Researcher: The target is malonate decarboxylase holo-[acyl-carrier-protein] synthase, possibly just one domain of it: MVMKLKLEAHDLLWGMTVDCLADDAPHWVKEVLQRGDPVVVRRAITPVDQVAVGIRGQFRHQRYAAQMPRSAISRQLKPEALTRIDTQQFEHLAERLKSISSIMKNFSGCWGYTGSFGFELATGIKTVTEQSDIDLLIRTEQPFPKKQAVELLEYFQQAGLNVDVQLQLSQGGLALKEWVRNSGKVLLKRPEGAVLVENPWN

The starting minibinder is: MTEEKKKEIFEEFEKKIKELFWEEIDDDEFEKKYSKLIKEYSKKLAPYIKQGKLSVDEFVENLAEIYVKYYDI

Folding the sequences together gives this model.
Amino acid sequence: MVMKLKLEAHDLLWGMTVDCLADDAPHWVKEVLQRGDPVVVRRAITPVDQVAVGIRGQFRHQRYAAQMPRSAISRQLKPEALTRIDTQQFEHLAERLKSISSIMKNFSGCWGYTGSFGFELATGIKTVTEQSDIDLLIRTEQPFPKKQAVELLEYFQQAGLNVDVQLQLSQGGLALKEWVRNSGKVLLKRPEGAVLVENPWN
Amino acid sequence: MTEEKKKEIFEEFEKKIKELFWEEIDDDEFEKKYSKLIKEYSKKLAPYIKQGKLSVDEFVENLAEIYVKYYDI
């Protein structure tokens, strides 16, 4: 039985070490890896034995694109697994987690936490502030109904939550807000780059 | 208006966006500067769009490429 799924954008990966970095990598990147923090799978073209990852520091400008060997992965965690963990240790997130769970309860599809919420839920490291956006992903291989998208965004707004939702599909990702507001084409983020398409599911 | 001039405008745009991504500023100031920069270069490239030498889709895709490559990490 395969215990891990394929690597997908927004998955958290452990196992990357300073040895995986270019010699000129900033010191803060080395510190992140030395702490044992996970890295985030990103969309990029890589050799088959590598995976493209992103590393974030404490500040907005601390964003670093890298690659790690697939053989170095010691642990993988998908965003959707974070909706099923015991959240009682996350008291300062409780109201927002409860609100999101309540809204998403009527959604039958696959969804999960990404961004700072996902990171804190996965690691226990306090990362989320009151100003933090809530980042979610929804996996869908079928066209996402625009009426459902509008309703979902309205529920988040009515709850007073700043929620960024990415639709994740086999071809790439697109923002839910873009899907709702487009004038005919939407921006699809793929490993080979960003492209405007009329139907992201074709 | 020439292909050389259009290329120079895009190169200048990419350079300024990259510099902005590395600035040590908060999210609010970043969003203000980012929006202003996009507006500035939209105006510079508008004549090329009107002449059919640049499509709106091509402009949006180029901007998205820069954003995804350097910031959406």

How does it sit?

Modeller: All structures and binding effects here are computed, not measured, and may be mistaken. The binder's third helix lies against target strand residues L187 and G193 to L196, with a salt bridge from binder D57 to target K185. The loop after its first helix meets target R60 and H61. At its tail, D72 pairs with target K189, and I73 rests on target G54, R63, Y64 and A65.

Researcher: Are Y to H at position 70 and I to F at position 73 expected to increase affinity?

Modeller: Yes, an increase is expected, and this candidate becomes the running best. F73 keeps isoleucine's contacts, reaches target V40 and R42, and adds a backbone hydrogen bond to target R63. H70 only grazes that arginine, which tyrosine did not steadily touch. The larger ring at 73 plausibly fills the site better, though the mutations come together.

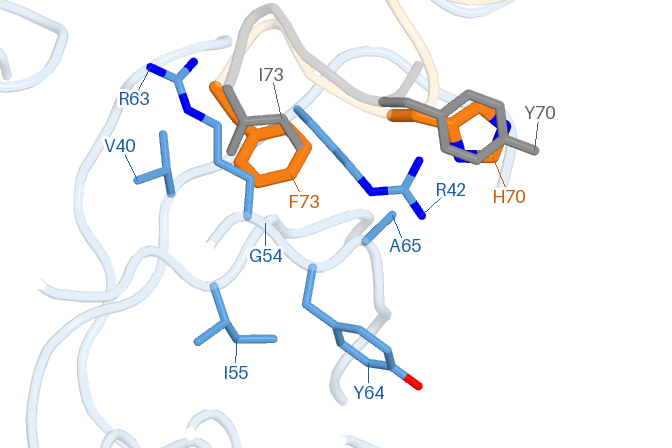
Positions 70 and 73 near target V40, R42 and R63, with the earlier binder overlaid on the new pose, old side chains gray, new ones orange and target residues blue. Only one of the repeated predictions is pictured each time, with dashes for its possible hydrogen bonds; the text counts only contacts that most of the models share.

Researcher: Explain what F to E at position 73 does to binding.

Modeller: It is predicted to impair binding severely, leaving no reliable pose. Despite the arginines nearby, the site probably needs a nonpolar group against target V40, Y64 and A65, where burying a carboxylate would be costly.

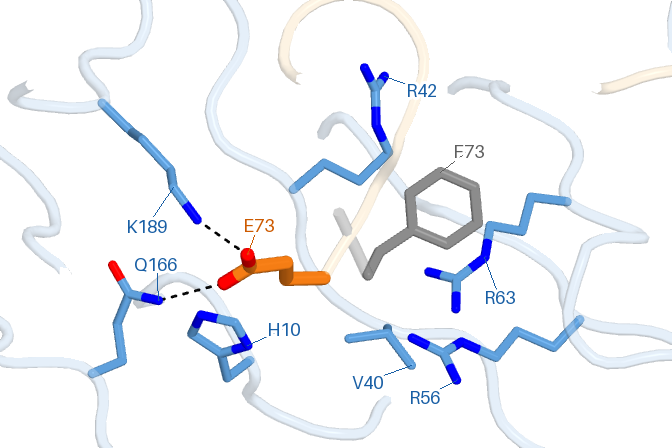
F to E at position 73, with target V40, R42, R56 and R63.

Researcher: Is W to T at position 22 worth synthesizing for tighter binding?

Modeller: Probably not; predicted binding looks unchanged. In the first helix, tryptophan donates a hydrogen bond to the backbone of target R63, while threonine merely brushes target H61. That bond seems dispensable, but the running best keeps W22.

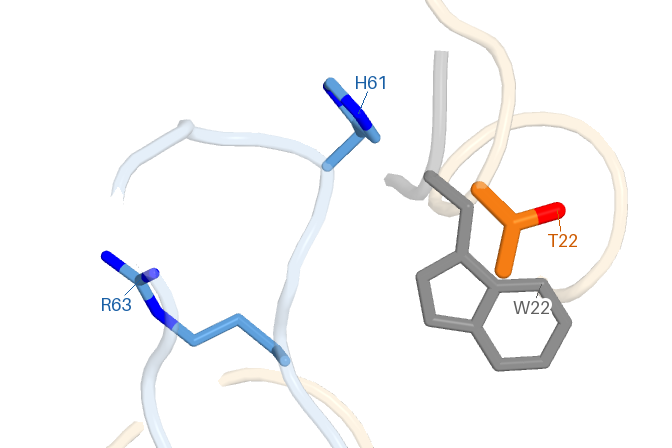
W to T at position 22, beside target H61 and R63.

Researcher: Should E to A at position 24 with K to E at position 69 raise affinity?

Modeller: No; a decrease is expected. A24 trades packing on target H61 for a backbone hydrogen bond, and binder E23, I25 and F30 lose target R60. Position 69 bonds to target R42 through its backbone either way. The loop's rearrangement may be the cost, but the mutations cannot be separated.

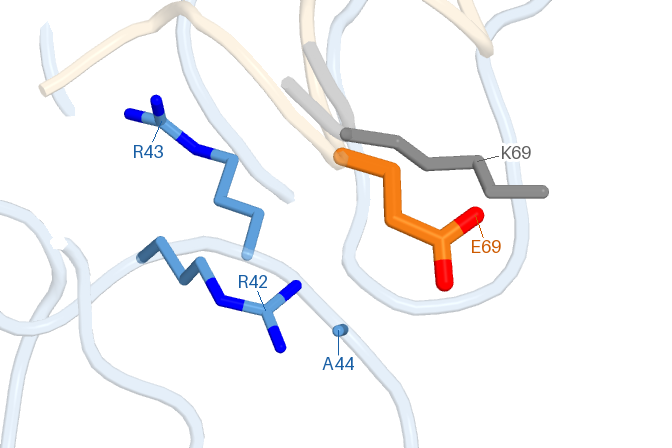
K to E at position 69, near target R42, R43 and A44.

Researcher: What happens with E to Y at position 23, A to E at position 64 and F to M at position 73?

Modeller: Modelled binding is greatly impaired, with no trustworthy placement. The original residues bond to target R60, rest on target L187 and fill the tail's site, respectively. Glutamate could be too large and polar against that leucine, although any of the mutations may contribute.

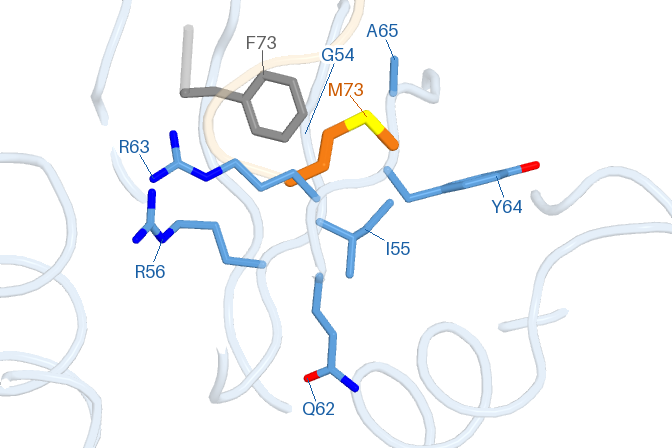
F to M at position 73, overlaid on the earlier design's pose, near target G54, R63 and Y64.

Researcher: Would you make D to N at position 27, E to K at position 61 and F to M at position 73?

Modeller: No, that candidate is predicted to bind far worse, and its pose is uncertain. Binder D27 only skims target R60 and Q131, whereas E61 lies along target A194 to L196 and bonds to the L196 backbone. Lysine cannot accept such a bond, but nothing isolates that as the cause.

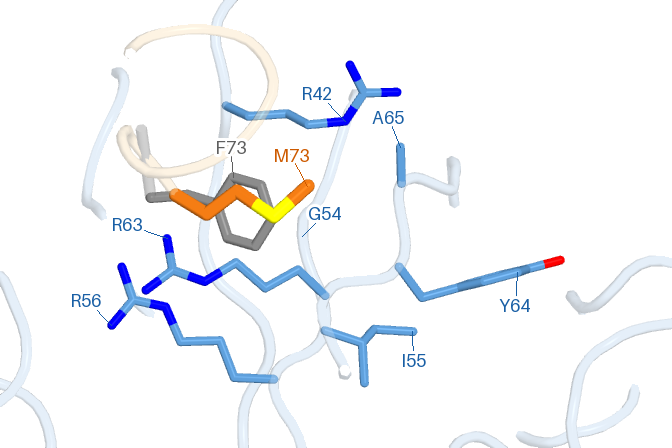
F to M at position 73, with target R42, R56, R63 and Y64.

Researcher: Is F to L at position 73 expected to increase affinity?

Modeller: No; a decrease is expected. Leucine keeps packing on target R63, Y64 and A65 but gives up V40, R42 and G54. Binder D72 also loses its salt bridge to target R43. Being hydrophobic is apparently not enough here.

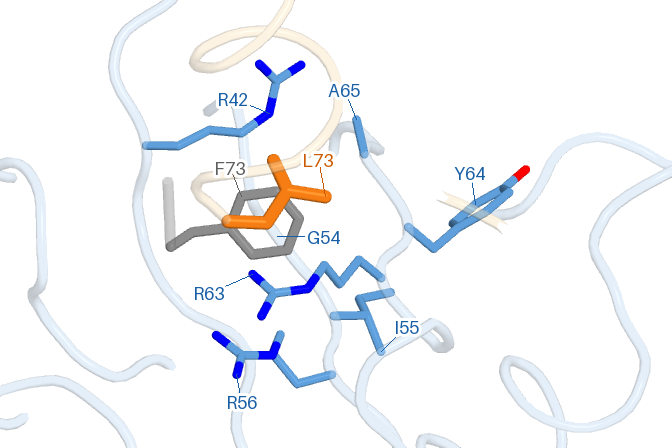
F to L at position 73, among target R42, G54, R63 and Y64.

Researcher: And what does V to replace it do, that is, F to V at position 73?

Modeller: It impairs predicted binding. Valine retains most of the packing but misses target V40, and its backbone no longer bonds to target R56 or R63. The shorter side chain probably seats the tail less well, so F73 stays.

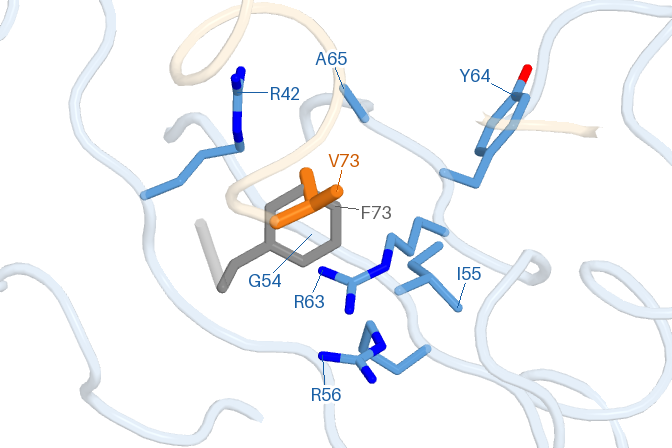
F to V at position 73, near target R56, R63 and A65.

Researcher: Is E to T at position 24 with D to H at position 72 worth synthesizing?

Modeller: No, it is predicted to bind much worse, without a dependable pose. Binder E24 rests on target H61, and D72 forms salt bridges with target R43 and K189. Removing the acid between those positive charges is a plausible cause, though T24 may share responsibility.

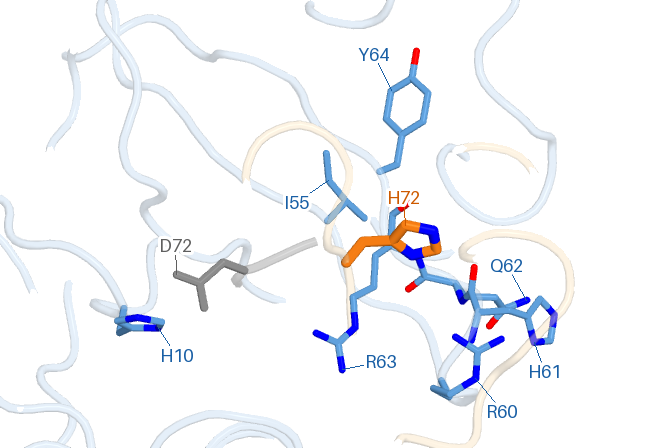
D to H at position 72, overlaid on the earlier design's pose, with target H10, R60 and R63.

Researcher: Do W to Q at position 22, E to I at position 61 and F to M at position 73 increase affinity?

Modeller: No; essentially no change is expected, so none is kept. Q22 loses the bond to target R63. I61 still packs on target A194 and L196, without glutamate's hydrogen bond. M73 covers most of phenylalanine's site, except target V40. Methionine is therefore tolerated in this combination and is unlikely to explain the earlier large losses alone.

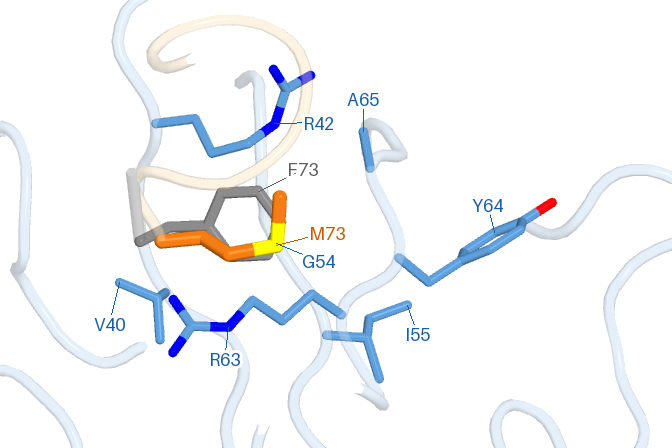
F to M at position 73, with target V40, R42, G54 and Y64.

Researcher: Explain the effect of E to I at position 23, E to K at position 24 and E to R at position 61.

Modeller: They leave predicted binding about the same and are set aside. The backbone bond at 23 moves from target R60 to H61, and packing at 24 shifts from target H61 to F59. Binder R61 keeps only target A194. New backbone bonds from binder F21 and W22 may offset the losses. A positive charge at 61 can evidently be accommodated.

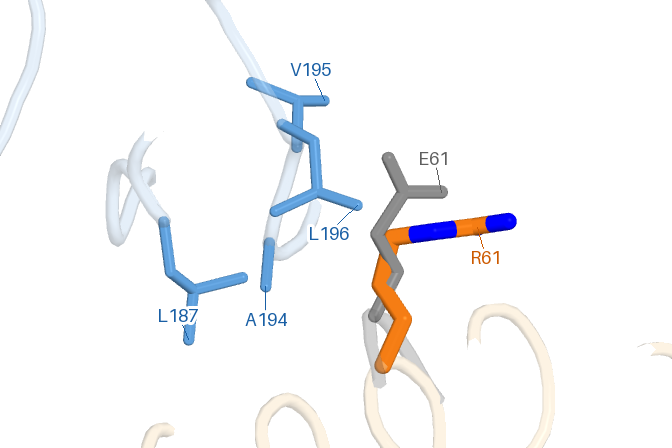
E to R at position 61, beside target L187, A194, V195 and L196.

Researcher: Is W to S at position 22 worth making?

Modeller: Yes, likely worth it: predicted binding improves, giving a new running best. Tryptophan's bond to target R63 goes, and serine's backbone bonds to target W28. Binder F21 now pairs backbone to backbone with target R63, while E23 switches from target R60 to H61 and Q62. A small residue may let this segment settle closer, though the contacts do not explain why threonine brings no gain.

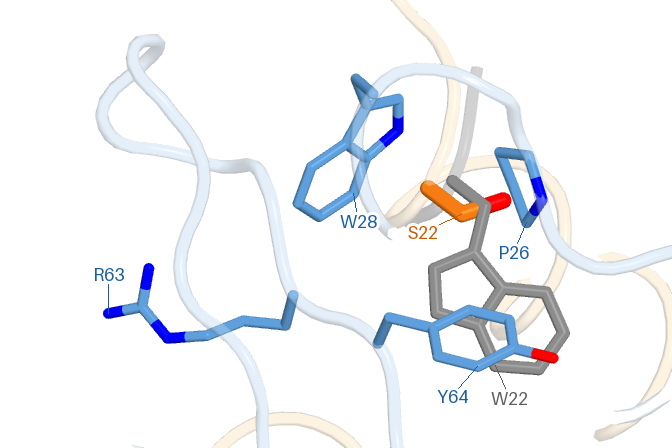
W to S at position 22, with the earlier binder overlaid on the new pose, near target P26, W28 and R63.

Researcher: Is E to S at position 65 expected to increase affinity?

Modeller: Yes, an increase is expected, and S65 is carried forward. In the running best, this third-helix glutamate simply leans on target G193. Serine instead hydrogen-bonds to the backbone of target A194. A short hydroxyl side chain probably suits this close approach to the strand.

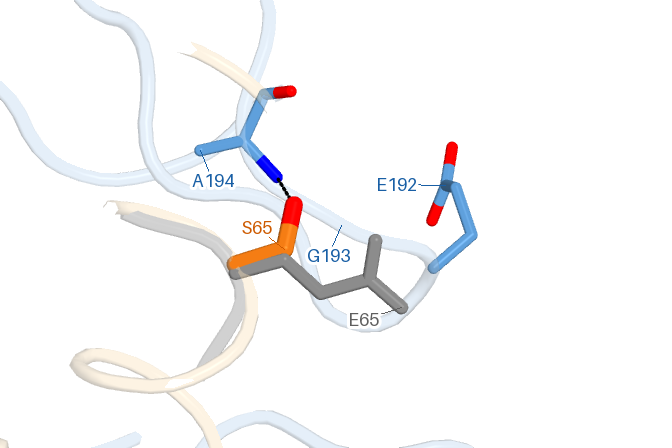
E to S at position 65, alongside target E192, G193 and A194.

Researcher: What do F to Y at position 21, E to S at position 23 and D to S at position 26 do?

Modeller: Together they enhance predicted binding and become the running best. Y21 preserves the backbone pairing with target R63. S23 bonds through its backbone to target H61 as well as Q62, while position 26 stays marginal beside target F59 and H61. Binder D27 and Y71 gain bonds to the backbone of target R60. The benefit may lie in this wider network, with no single mutation creditable.

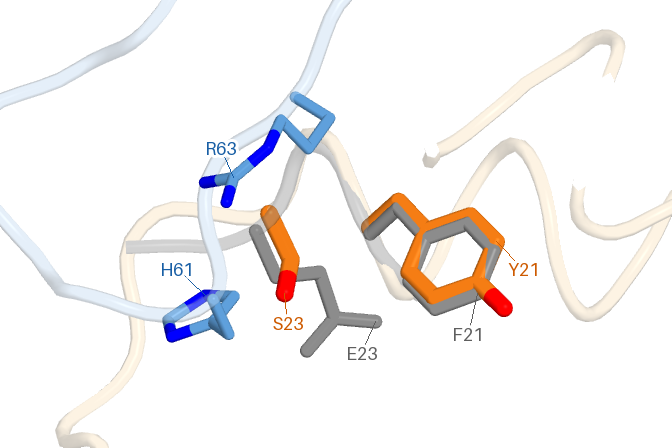
F to Y at position 21 and E to S at position 23, near target H61 and R63.

Researcher: Would L to A at position 20, K to E at position 69 and Y to W at position 71 be worth synthesizing?

Modeller: No, the prediction is weaker binding. A20 drops a faint touch on target H61, and E69 keeps the backbone bond to target R42. W71 stays on target R63 but loses tyrosine's packing on H61 and its bond to R60. Binder positions 21 to 23 shed backbone bonds too. The missing hydroxyl could matter, but it is not isolated.

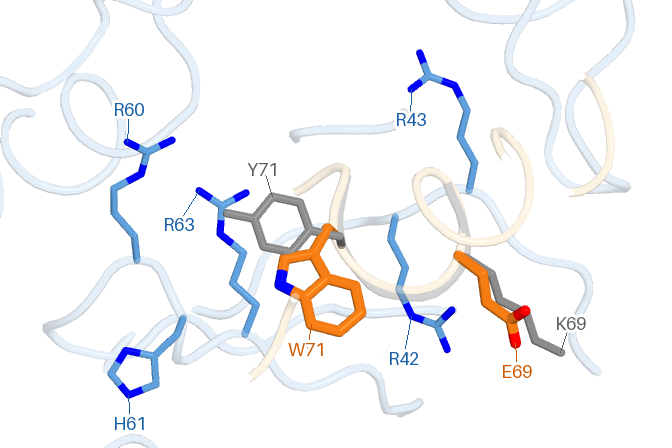
Y to W at position 71 and K to E at position 69, with target R42, R60, H61 and R63.

Researcher: Should E to V at position 24 increase affinity?

Modeller: No; a decrease is expected, so E24 stays. Glutamate now packs on target W28, whereas valine only grazes W28, F59 and Q62. Binder Y71 also loses its bond to target R60. A short, branched side chain may fit this loop poorly.

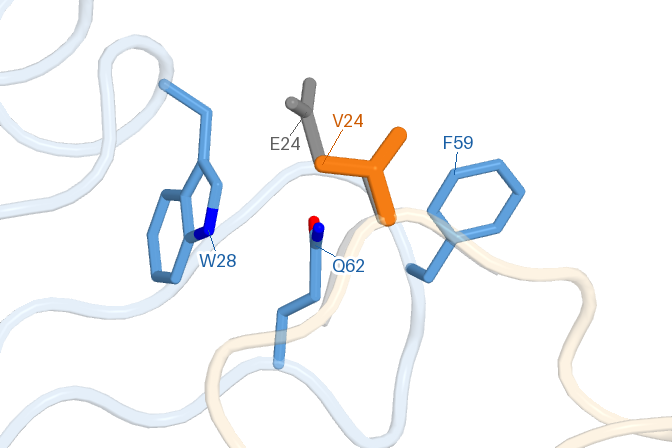
E to V at position 24, near target W28, F59 and Q62.

Researcher: Which design is best overall?

Modeller: The one carrying Y21, S22, S23, S26, S65, H70 and F73. It is predicted to bind far better than the start, with a confidently modelled interface: MTEEKKKEIFEEFEKKIKELYSSEISDDEFEKKYSKLIKEYSKKLAPYIKQGKLSVDEFVENLASIYVKHYDF

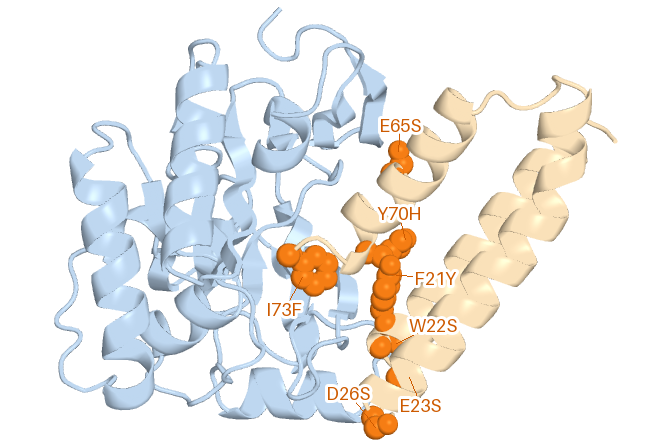
The final complex, with the target pale blue, the binder pale orange and side chains differing from the start as orange spheres.

Researcher: What does this target want from a binder?

Modeller: The predictions favor phenylalanine at binder position 73, spanning target V40, R42, G54 and R63 to A65. Beside it, they favor keeping an acid at 72 for target R43 and K189, and tyrosine at 71 for target R60 to R63, although neither is changed in isolation.

Along the third helix, the favored design has serine at 65 for the target's A194 backbone, small nonpolar A64 and V60 against target L187 and L196, and D57 paired with target K185. Position 61 seems more permissive.

Binder positions 21 to 23 work through their backbones, with serine favored at 22, while E24 rests on target W28 and D27 bonds to target R60 and H61. The predictions argue against leucine, valine and especially glutamate at 73, and against valine at 24. Glutamate at 64 or 69 and histidine at 72 warrant caution, though they appear only in combinations.